Substitutions in a nanobody against a minor capsid protein

Target, minor capsid protein: MRYNKRVSFSKETKGSYNPKTSKYDVKEQVYNEVPCNISPLSPQRTNLEYGDVTKDINVIRLNGYFEPQVTHAYIKGVKHIITKRIDYEHDTVFYAEEVK

Starting nanobody (both chains numbered sequentially): EVQLLESGGGEVQPGGSLRLSCAASGFTVIDAPMSWYRQAPGKQREWVSTIWVSGSTYYAESVKGRFTISRDNAKNTLYLQMSSLRAEDTAVYYCAANAGRITTVVVGDEESFNYWGQGTLVTVKP

Backbone model:
């Protein structure tokens, strides 16, 4: 399997913010340019997993375990929500739906 | 090498509009959290607005509804569209970014940013 694509991931924590005091729990952590393989989930598998063949699901396969917890993925700058994460013995796989 | 270059500052009448630009090099603007800050004469530098990699935007209460932060990936540029300008908006405006493989930004926390531009002056005149 080739890992010649790149993906960025993010995790956001949102809370109340007062910009005048600079006190805010909201932060963004980003992991840029992670090597990966990306392929679309087949319509058959999309229907089986999500009940909707029209969903645009990308399967993002990493070459190794990905320790950070993340909520979004960015493929060529296009935002995706991570809908499923599977940690195999030596690698992590994300299922990500494009946010329209 | 990461560089940020602000432009678009100038003199404007109260109630007027101005668009600031921040041309970036050494990183891609959609891959980094970026912010605008401003410093009026004799005052501390204050946070204006932040855009996250996610596209989420945040604004200081004093500019909310009047300023819009945005970015253009094709031009690798961050923007601040300012409207309904007031005398208290007079300041040197700075572009800031946290660029790198792993970034963490807390909204409104100046210490979150590792790269800063040299600033562009905005003057709101009577």
């Amino acid at each position: 399997m080739r890992y010649n694509k790149r993906v960025s991931f993010s995790k956001e924590t949102k809370g109340s913010y007062n910009p005048k005091t600079s006190k805010y729990d909201v932060k963004e952590q980003v992991y840029n340019e992670v090597p990966c393989n990306i392929s679309p989930l087949s319509p058959q598998r999309t229907n089986l997993e999500y009940g909707d063949v029209t969903k645009d699901i990308n399967v993002i396969r990493l070459n190794g375990y990905f320790e950070p917890q993340v909520t979004h993925a960015y493929i060529k700058g296009v935002k995706h929500i991570i809908t499923k994460r599977i940690d195999y013995e030596h690698d992590t796989v994300f299922y990500a739906e494009e946010v329209k | 090498e990461v560089q940020l270059l602000e432009s678009g500052g100038g003199e404007v009448q109260p109630g007027g509009s101005l668009r600031l630009s921040c041309a970036a090099s050494g990183f891609t603007v959609i891959d980094a959290p970026m912010s605008w800050y401003r410093q009026a004469p004799g005052k501390q530098r204050e946070w204006v607005s932040t855009i996250w990699v996610s596209g989420s935007t945040y604004y200081a209460e004093s500019v909310k509804g009047r300023f819009t932060i945005s970015r253009d990936n094709a031009k690798n540029t961050l923007y601040l569209q300012m409207s309904s300008l007031r005398a208290e908006d007079t300041a040197v405006y700075y572009c800031a970014a946290n660029a790198g493989r792993i970034t963490t930004v807390v909204v409104g926390d100046e210490e979150s940013f590792n790269y800063w531009g040299q600033g562009t002056l905005v003057t709101v005149k009577p």

All structures and outcomes were inferred from computed predictions rather than measured.

1. The first nanobody variant had histidine in place of Ser54 in CDR2 and tyrosine in place of Arg101 in CDR3. The serine had hydrogen-bonded to target Glu12, Glu28 and Lys79, and the arginine to the backbone of target Asn32 and Glu33. The predicted call was worse. No reliable binding pose emerged, and neither substitution could be blamed alone.

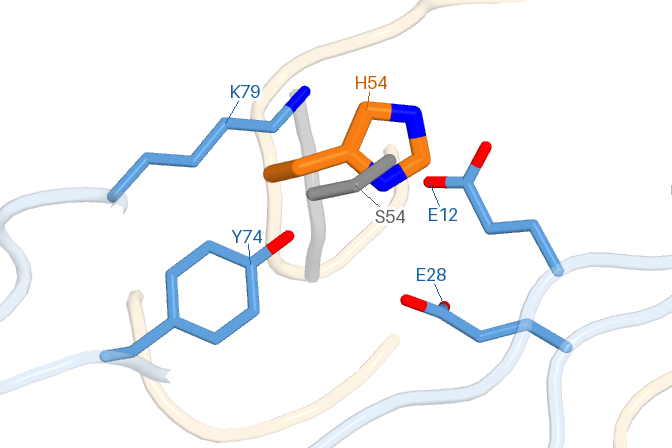
Histidine (orange) in place of Ser54 (gray), with target Glu12, Glu28, Tyr74 and Lys79 (blue). Throughout, dashed lines are the polar contacts of just the one model drawn; the description keeps to bonds found in a majority of the models.

2. Aspartate took the place of Ile102, a CDR3 residue resting against target Tyr31. Against the starting design, this variant lost on predicted affinity. The complex became uncertain, perhaps because a short, charged side chain was a poor partner for an aromatic ring.

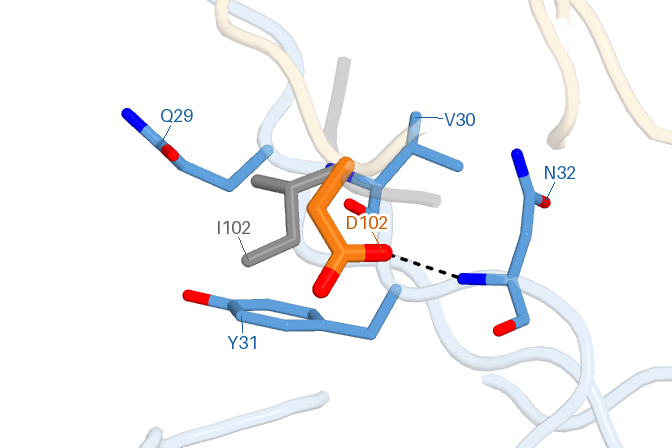
Aspartate in place of Ile102, with target Gln29, Val30, Tyr31 and Asn32.

3. Threonine stood in place of CDR3 Val106, which had only grazed target Val26 and Lys27. The bottom line was improved predicted binding, and the substitution was kept. Threonine packed against target Asp25 and Lys27, while nanobody Tyr58 gained a hydrogen bond to target Glu12 and nanobody Arg101 lost one to target Glu33. A more polar side chain probably suited the charged neighbours.

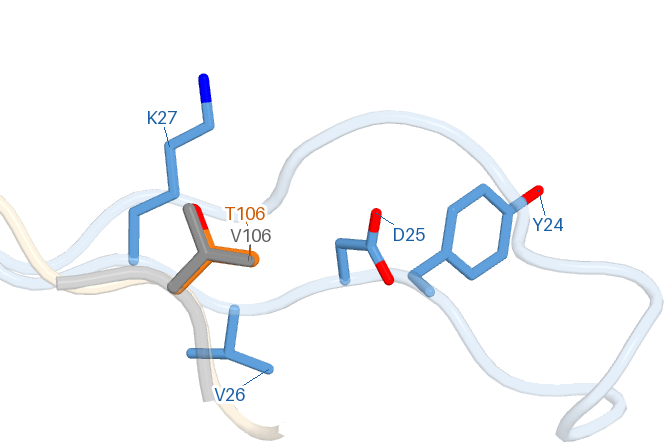
Threonine in place of Val106, with target Tyr24, Asp25, Val26 and Lys27.

4. This variant had tyrosine in place of CDR2 Ser56, which had lightly touched target Glu12. Were it made, binding would be expected to suffer severely. The nanobody could not be placed reliably, suggesting too little room for a ring.

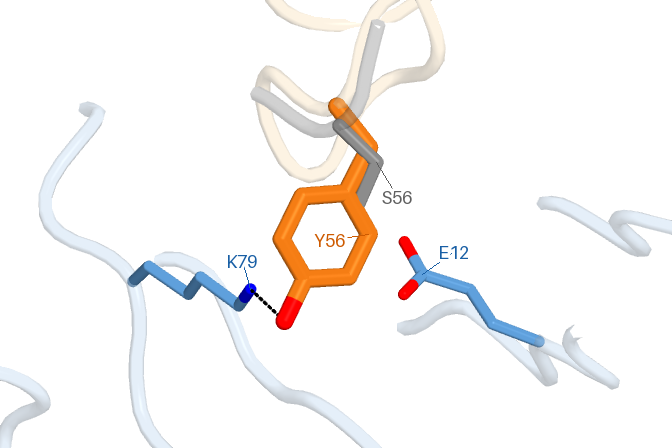
Tyrosine in place of Ser56, with target Glu12 and Lys79.

5. Arginine took the place of CDR2 Trp52, which had lain against target Glu12, Val26, Lys27 and Glu28. The predicted call was far worse, and no dependable pose remained. Despite the two glutamates, this patch apparently favored nonpolar packing over a positive charge.

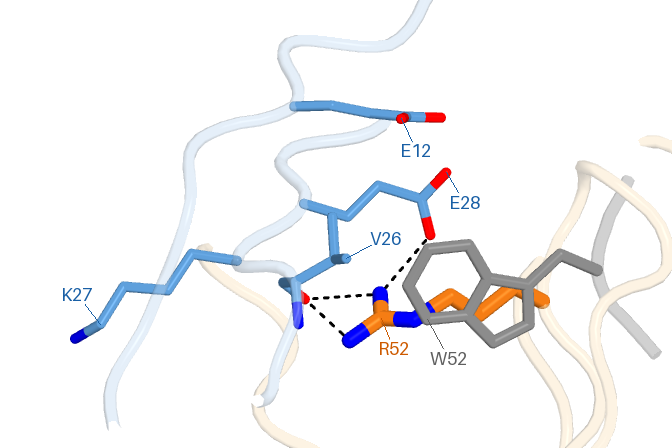
Arginine in place of Trp52, with target Glu12, Val26, Lys27 and Glu28.

6. Tyrosine stood in place of CDR3 Thr106, which had contacted target Asp25 and Lys27. Against the best design so far, the variant tied on predicted affinity, so threonine stayed. Tyrosine packed only against the lysine, while nanobody Ser54 and Ser56 gained hydrogen bonds to target Glu12. The position seemed to accept hydroxyl-bearing side chains of quite different sizes.

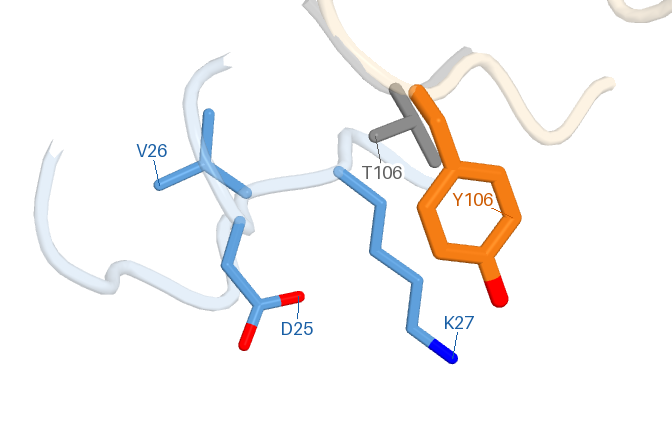
Tyrosine in place of Thr106, with target Asp25, Val26 and Lys27.

7. This variant had tyrosine in place of CDR3 Thr103, whose backbone had paired with that of target Val30. The bottom line was much poorer predicted binding, with no trustworthy pose. Threonine favors extended strands, and the bulkier ring may have obstructed this close pairing.

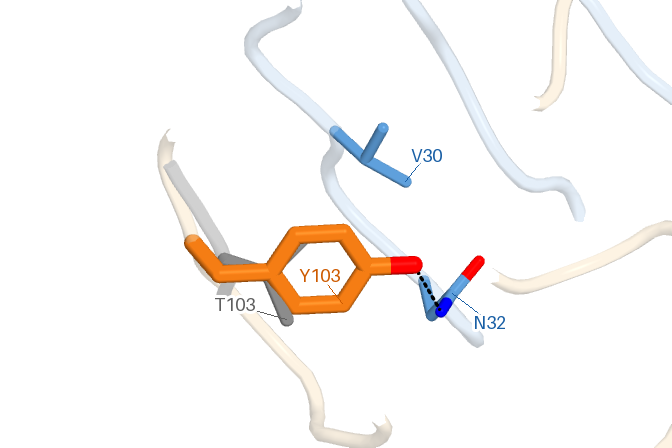
Tyrosine in place of Thr103, with target Val30 and Asn32.

8. Arginine in place of CDR2 Tyr58 came with leucine in place of CDR3 Val105. The tyrosine had hydrogen-bonded to target Glu12 and touched target Val26, while the valine had paired with the backbone of target Glu28. With both substitutions, binding would be expected to be badly compromised. The pose became uncertain, and the two effects could not be separated.

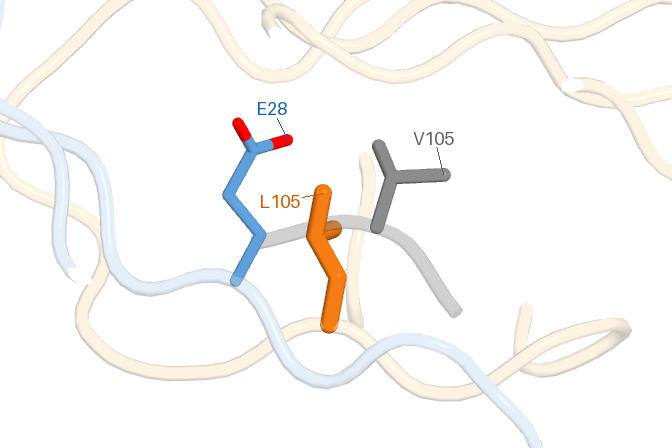
Leucine in place of Val105, with target Glu28.

9. Leucine took the place of CDR1 Asp31, which had made a backbone hydrogen bond to target Asn32 and sat near the like charge of target Glu33. The predicted call was better, and leucine was carried forward. It kept the bond and packed against target Tyr74, while nanobody Ile30 met target Gly77 and nanobody Ser54 and Ser56 bonded to target Glu12. Added packing and relief of repulsion may both have helped.

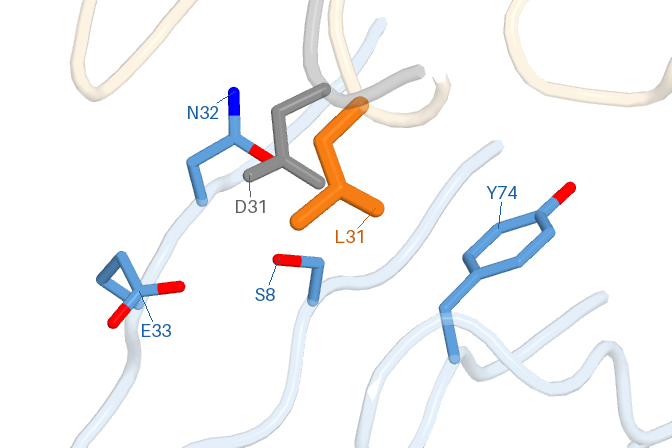
Leucine in place of Asp31, with target Ser8, Asn32, Glu33 and Tyr74.

10. Aspartate stood in place of CDR3 Thr103, the backbone partner of target Val30. Against the best design so far, the variant lost heavily on predicted affinity. That pairing disappeared, as did the bonds from nanobody Gly100 and Arg101 to target Asn32. Aspartate, a poor strand former, probably shifted the loop along the target.

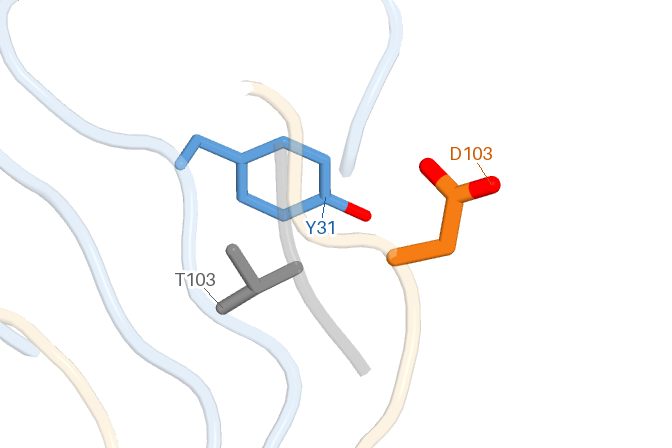
Aspartate in place of Thr103, with target Tyr31 and the earlier nanobody overlaid on the new pose.

11. This variant had isoleucine in place of CDR3 Arg101, which had paired with the backbone of target Asn32. Predicted binding was essentially unaffected, and arginine stayed. Isoleucine made the same bond, suggesting that the main chain mattered more here than the side chain.

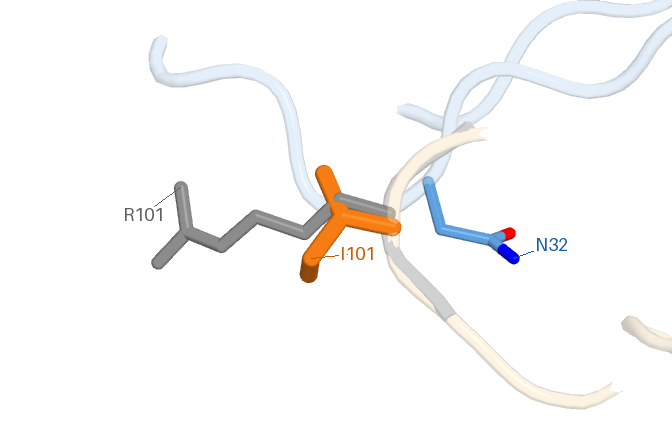
Isoleucine in place of Arg101, with target Asn32.

12. Serine in place of CDR1 Leu31 came with asparagine in place of CDR3 Thr103. The leucine had contacted target Asn32 and Tyr74, and the threonine target Val30. Were both substitutions made, binding would be expected to weaken. Both backbone hydrogen bonds survived, but serine did not pack against the tyrosine. That loss was a plausible cause, though asparagine may have contributed.

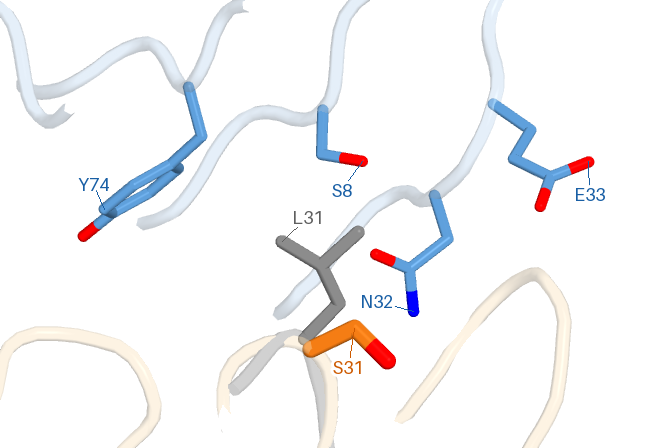
Serine in place of Leu31, with target Ser8, Asn32, Glu33 and Tyr74.

13. Valine took the place of CDR1 Leu31, which had bonded to target Asn32 and leaned on target Tyr74. The predicted call was far worse. Valine kept the backbone bond but lost the packing, suggesting that a nonpolar side chain here also needed leucine's reach.

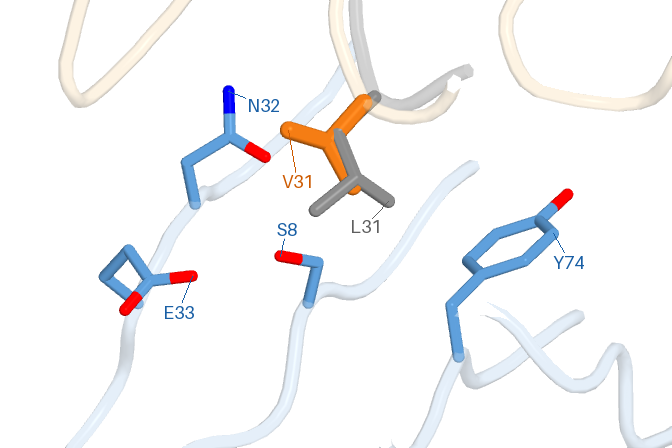
Valine in place of Leu31, with target Ser8, Asn32, Glu33 and Tyr74.

14. Tyrosine stood in place of CDR2 Val53, which had nestled among target Glu28, Val30 and Tyr74, with a backbone hydrogen bond to the glutamate. Against the best design so far, the variant lost by a wide margin on predicted affinity. No convincing pose formed, probably because the ring overfilled a confined site.

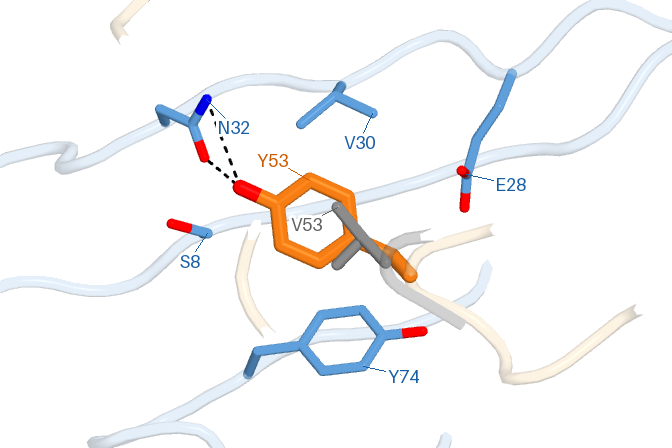
Tyrosine in place of Val53, with target Glu28, Val30 and Tyr74.

15. This variant had tyrosine in place of CDR3 Val107, the backbone partner of target Val26. The bottom line was poorer predicted binding. Tyrosine touched that residue but lost the hydrogen bond, and nanobody Thr106 lost its packing against target Lys27. Accommodating the ring may have pulled the strands apart.

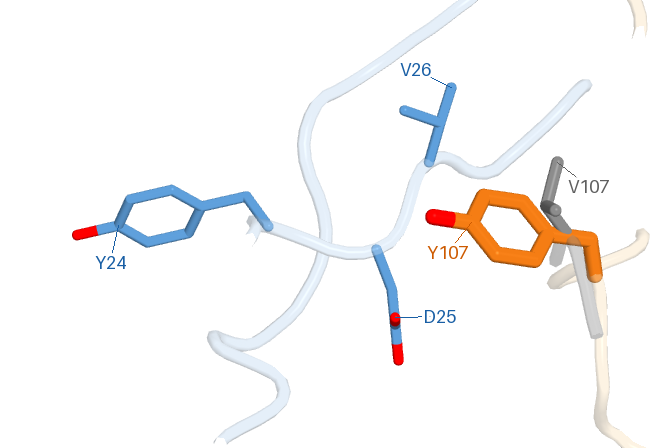
Tyrosine in place of Val107, with target Tyr24, Asp25 and Val26.

16. Tryptophan took the place of CDR3 Val105, whose backbone had bonded to that of target Glu28. With this substitution, binding would be expected to weaken greatly. The complex could not be modelled reliably, perhaps because so large a side chain prevented the strands from meeting.

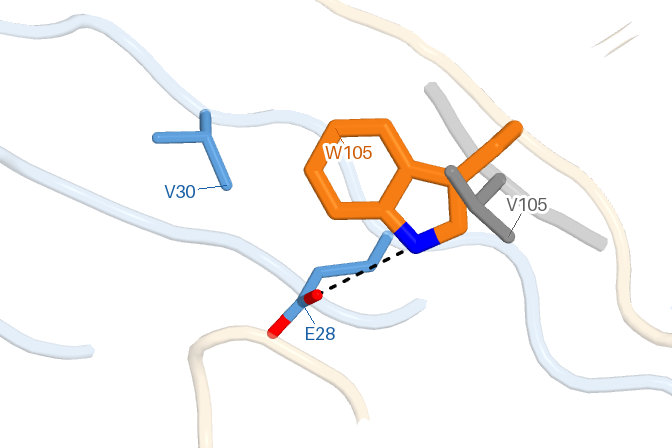
Tryptophan in place of Val105, with target Glu28 and Val30.

17. Leucine stood in place of CDR2 Trp52, which had covered target Glu12, Val26, Lys27 and Glu28. The predicted call was better, and leucine was kept. It packed only against the two glutamates, but nanobody Trp47, Tyr58 and Val107 all gained contact with target Tyr24. A smaller, still nonpolar side chain may have let the neighbouring surfaces settle closer.

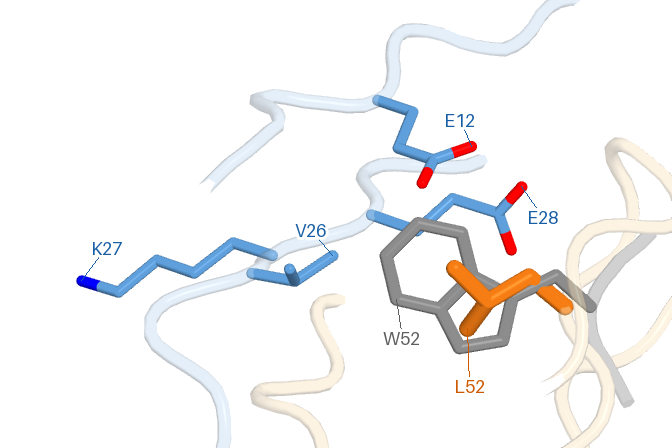
Leucine in place of Trp52, with target Glu12, Val26, Lys27 and Glu28.

18. This variant had aspartate in place of CDR2 Ser56, which had hydrogen-bonded to target Glu12. Against the best design so far, it tied on predicted affinity, so serine stayed. Aspartate formed a salt bridge with target Lys14 but lay against the negative glutamate, and the attraction and repulsion plausibly cancelled.

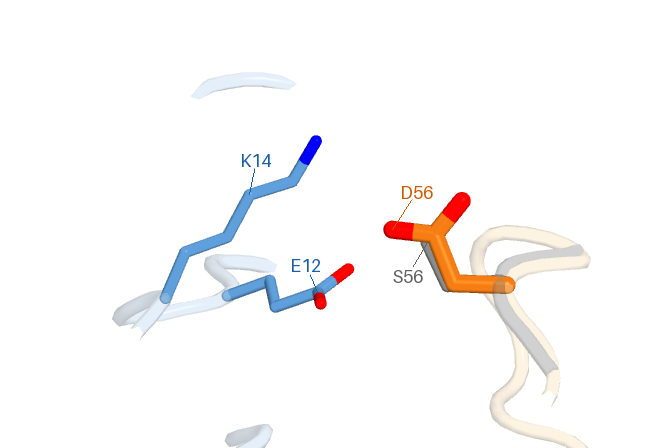
Aspartate in place of Ser56, with target Glu12 and Lys14.

19. Alanine took the place of both CDR2 Tyr59, which had only brushed target Tyr24, and CDR3 Asn98, which had no consistent target contact. The bottom line was improved predicted binding, and both were kept. Their contacts were unchanged and did not explain the gain, which could not be assigned to either alone.

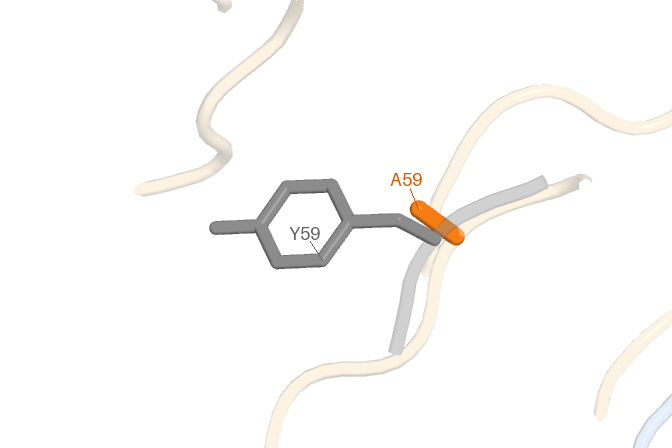
Alanine in place of Tyr59, with no target residue near enough to be drawn.

That variant was the best overall, with a confidently modelled interface and far better predicted binding than the start. It carried the substituted residues Leu31, Leu52, Ala59, Ala98 and Thr106.

Final nanobody: EVQLLESGGGEVQPGGSLRLSCAASGFTVILAPMSWYRQAPGKQREWVSTILVSGSTYAAESVKGRFTISRDNAKNTLYLQMSSLRAEDTAVYYCAAAAGRITTVTVGDEESFNYWGQGTLVTVKP

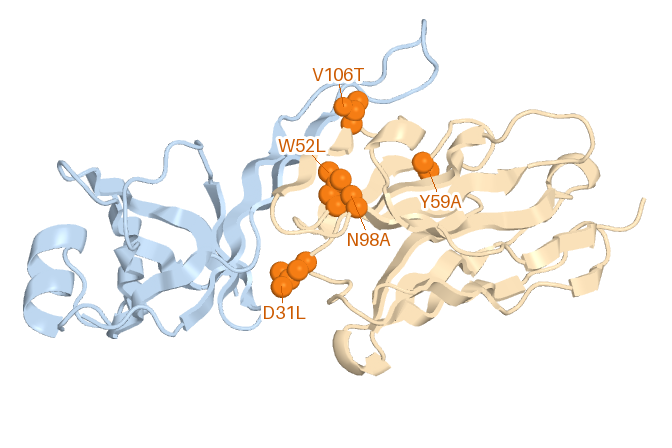
The final complex, with the target pale blue, the nanobody pale orange and the substituted side chains as orange spheres.

The predictions favored a binder whose CDR3 ran along a target strand, with residues 101, 103, 105 and 107 pairing through the backbone with target Asn32, Val30, Glu28 and Val26, respectively. Compact, beta-branched side chains suited nanobody positions 103, 105 and 107, whereas 101 accepted arginine or isoleucine. Between them, 102 favored nonpolar isoleucine against target Tyr31, and 106 favored threonine or tyrosine beside target Lys27.

In the other nanobody loops, the predictions favored nonpolar side chains of moderate size: leucine at 31 to reach target Tyr74, leucine at 52 and valine at 53. Nanobody Ser54, Ser56 and Tyr58 supplied hydrogen bonds to target Glu12, and alanines at 59 and 98 were favored as a pair. The choices to avoid were aromatic rings at nanobody positions 53, 56, 103, 105 and 107, aspartate at 31, 102 and 103, valine at 31 and arginine at 52.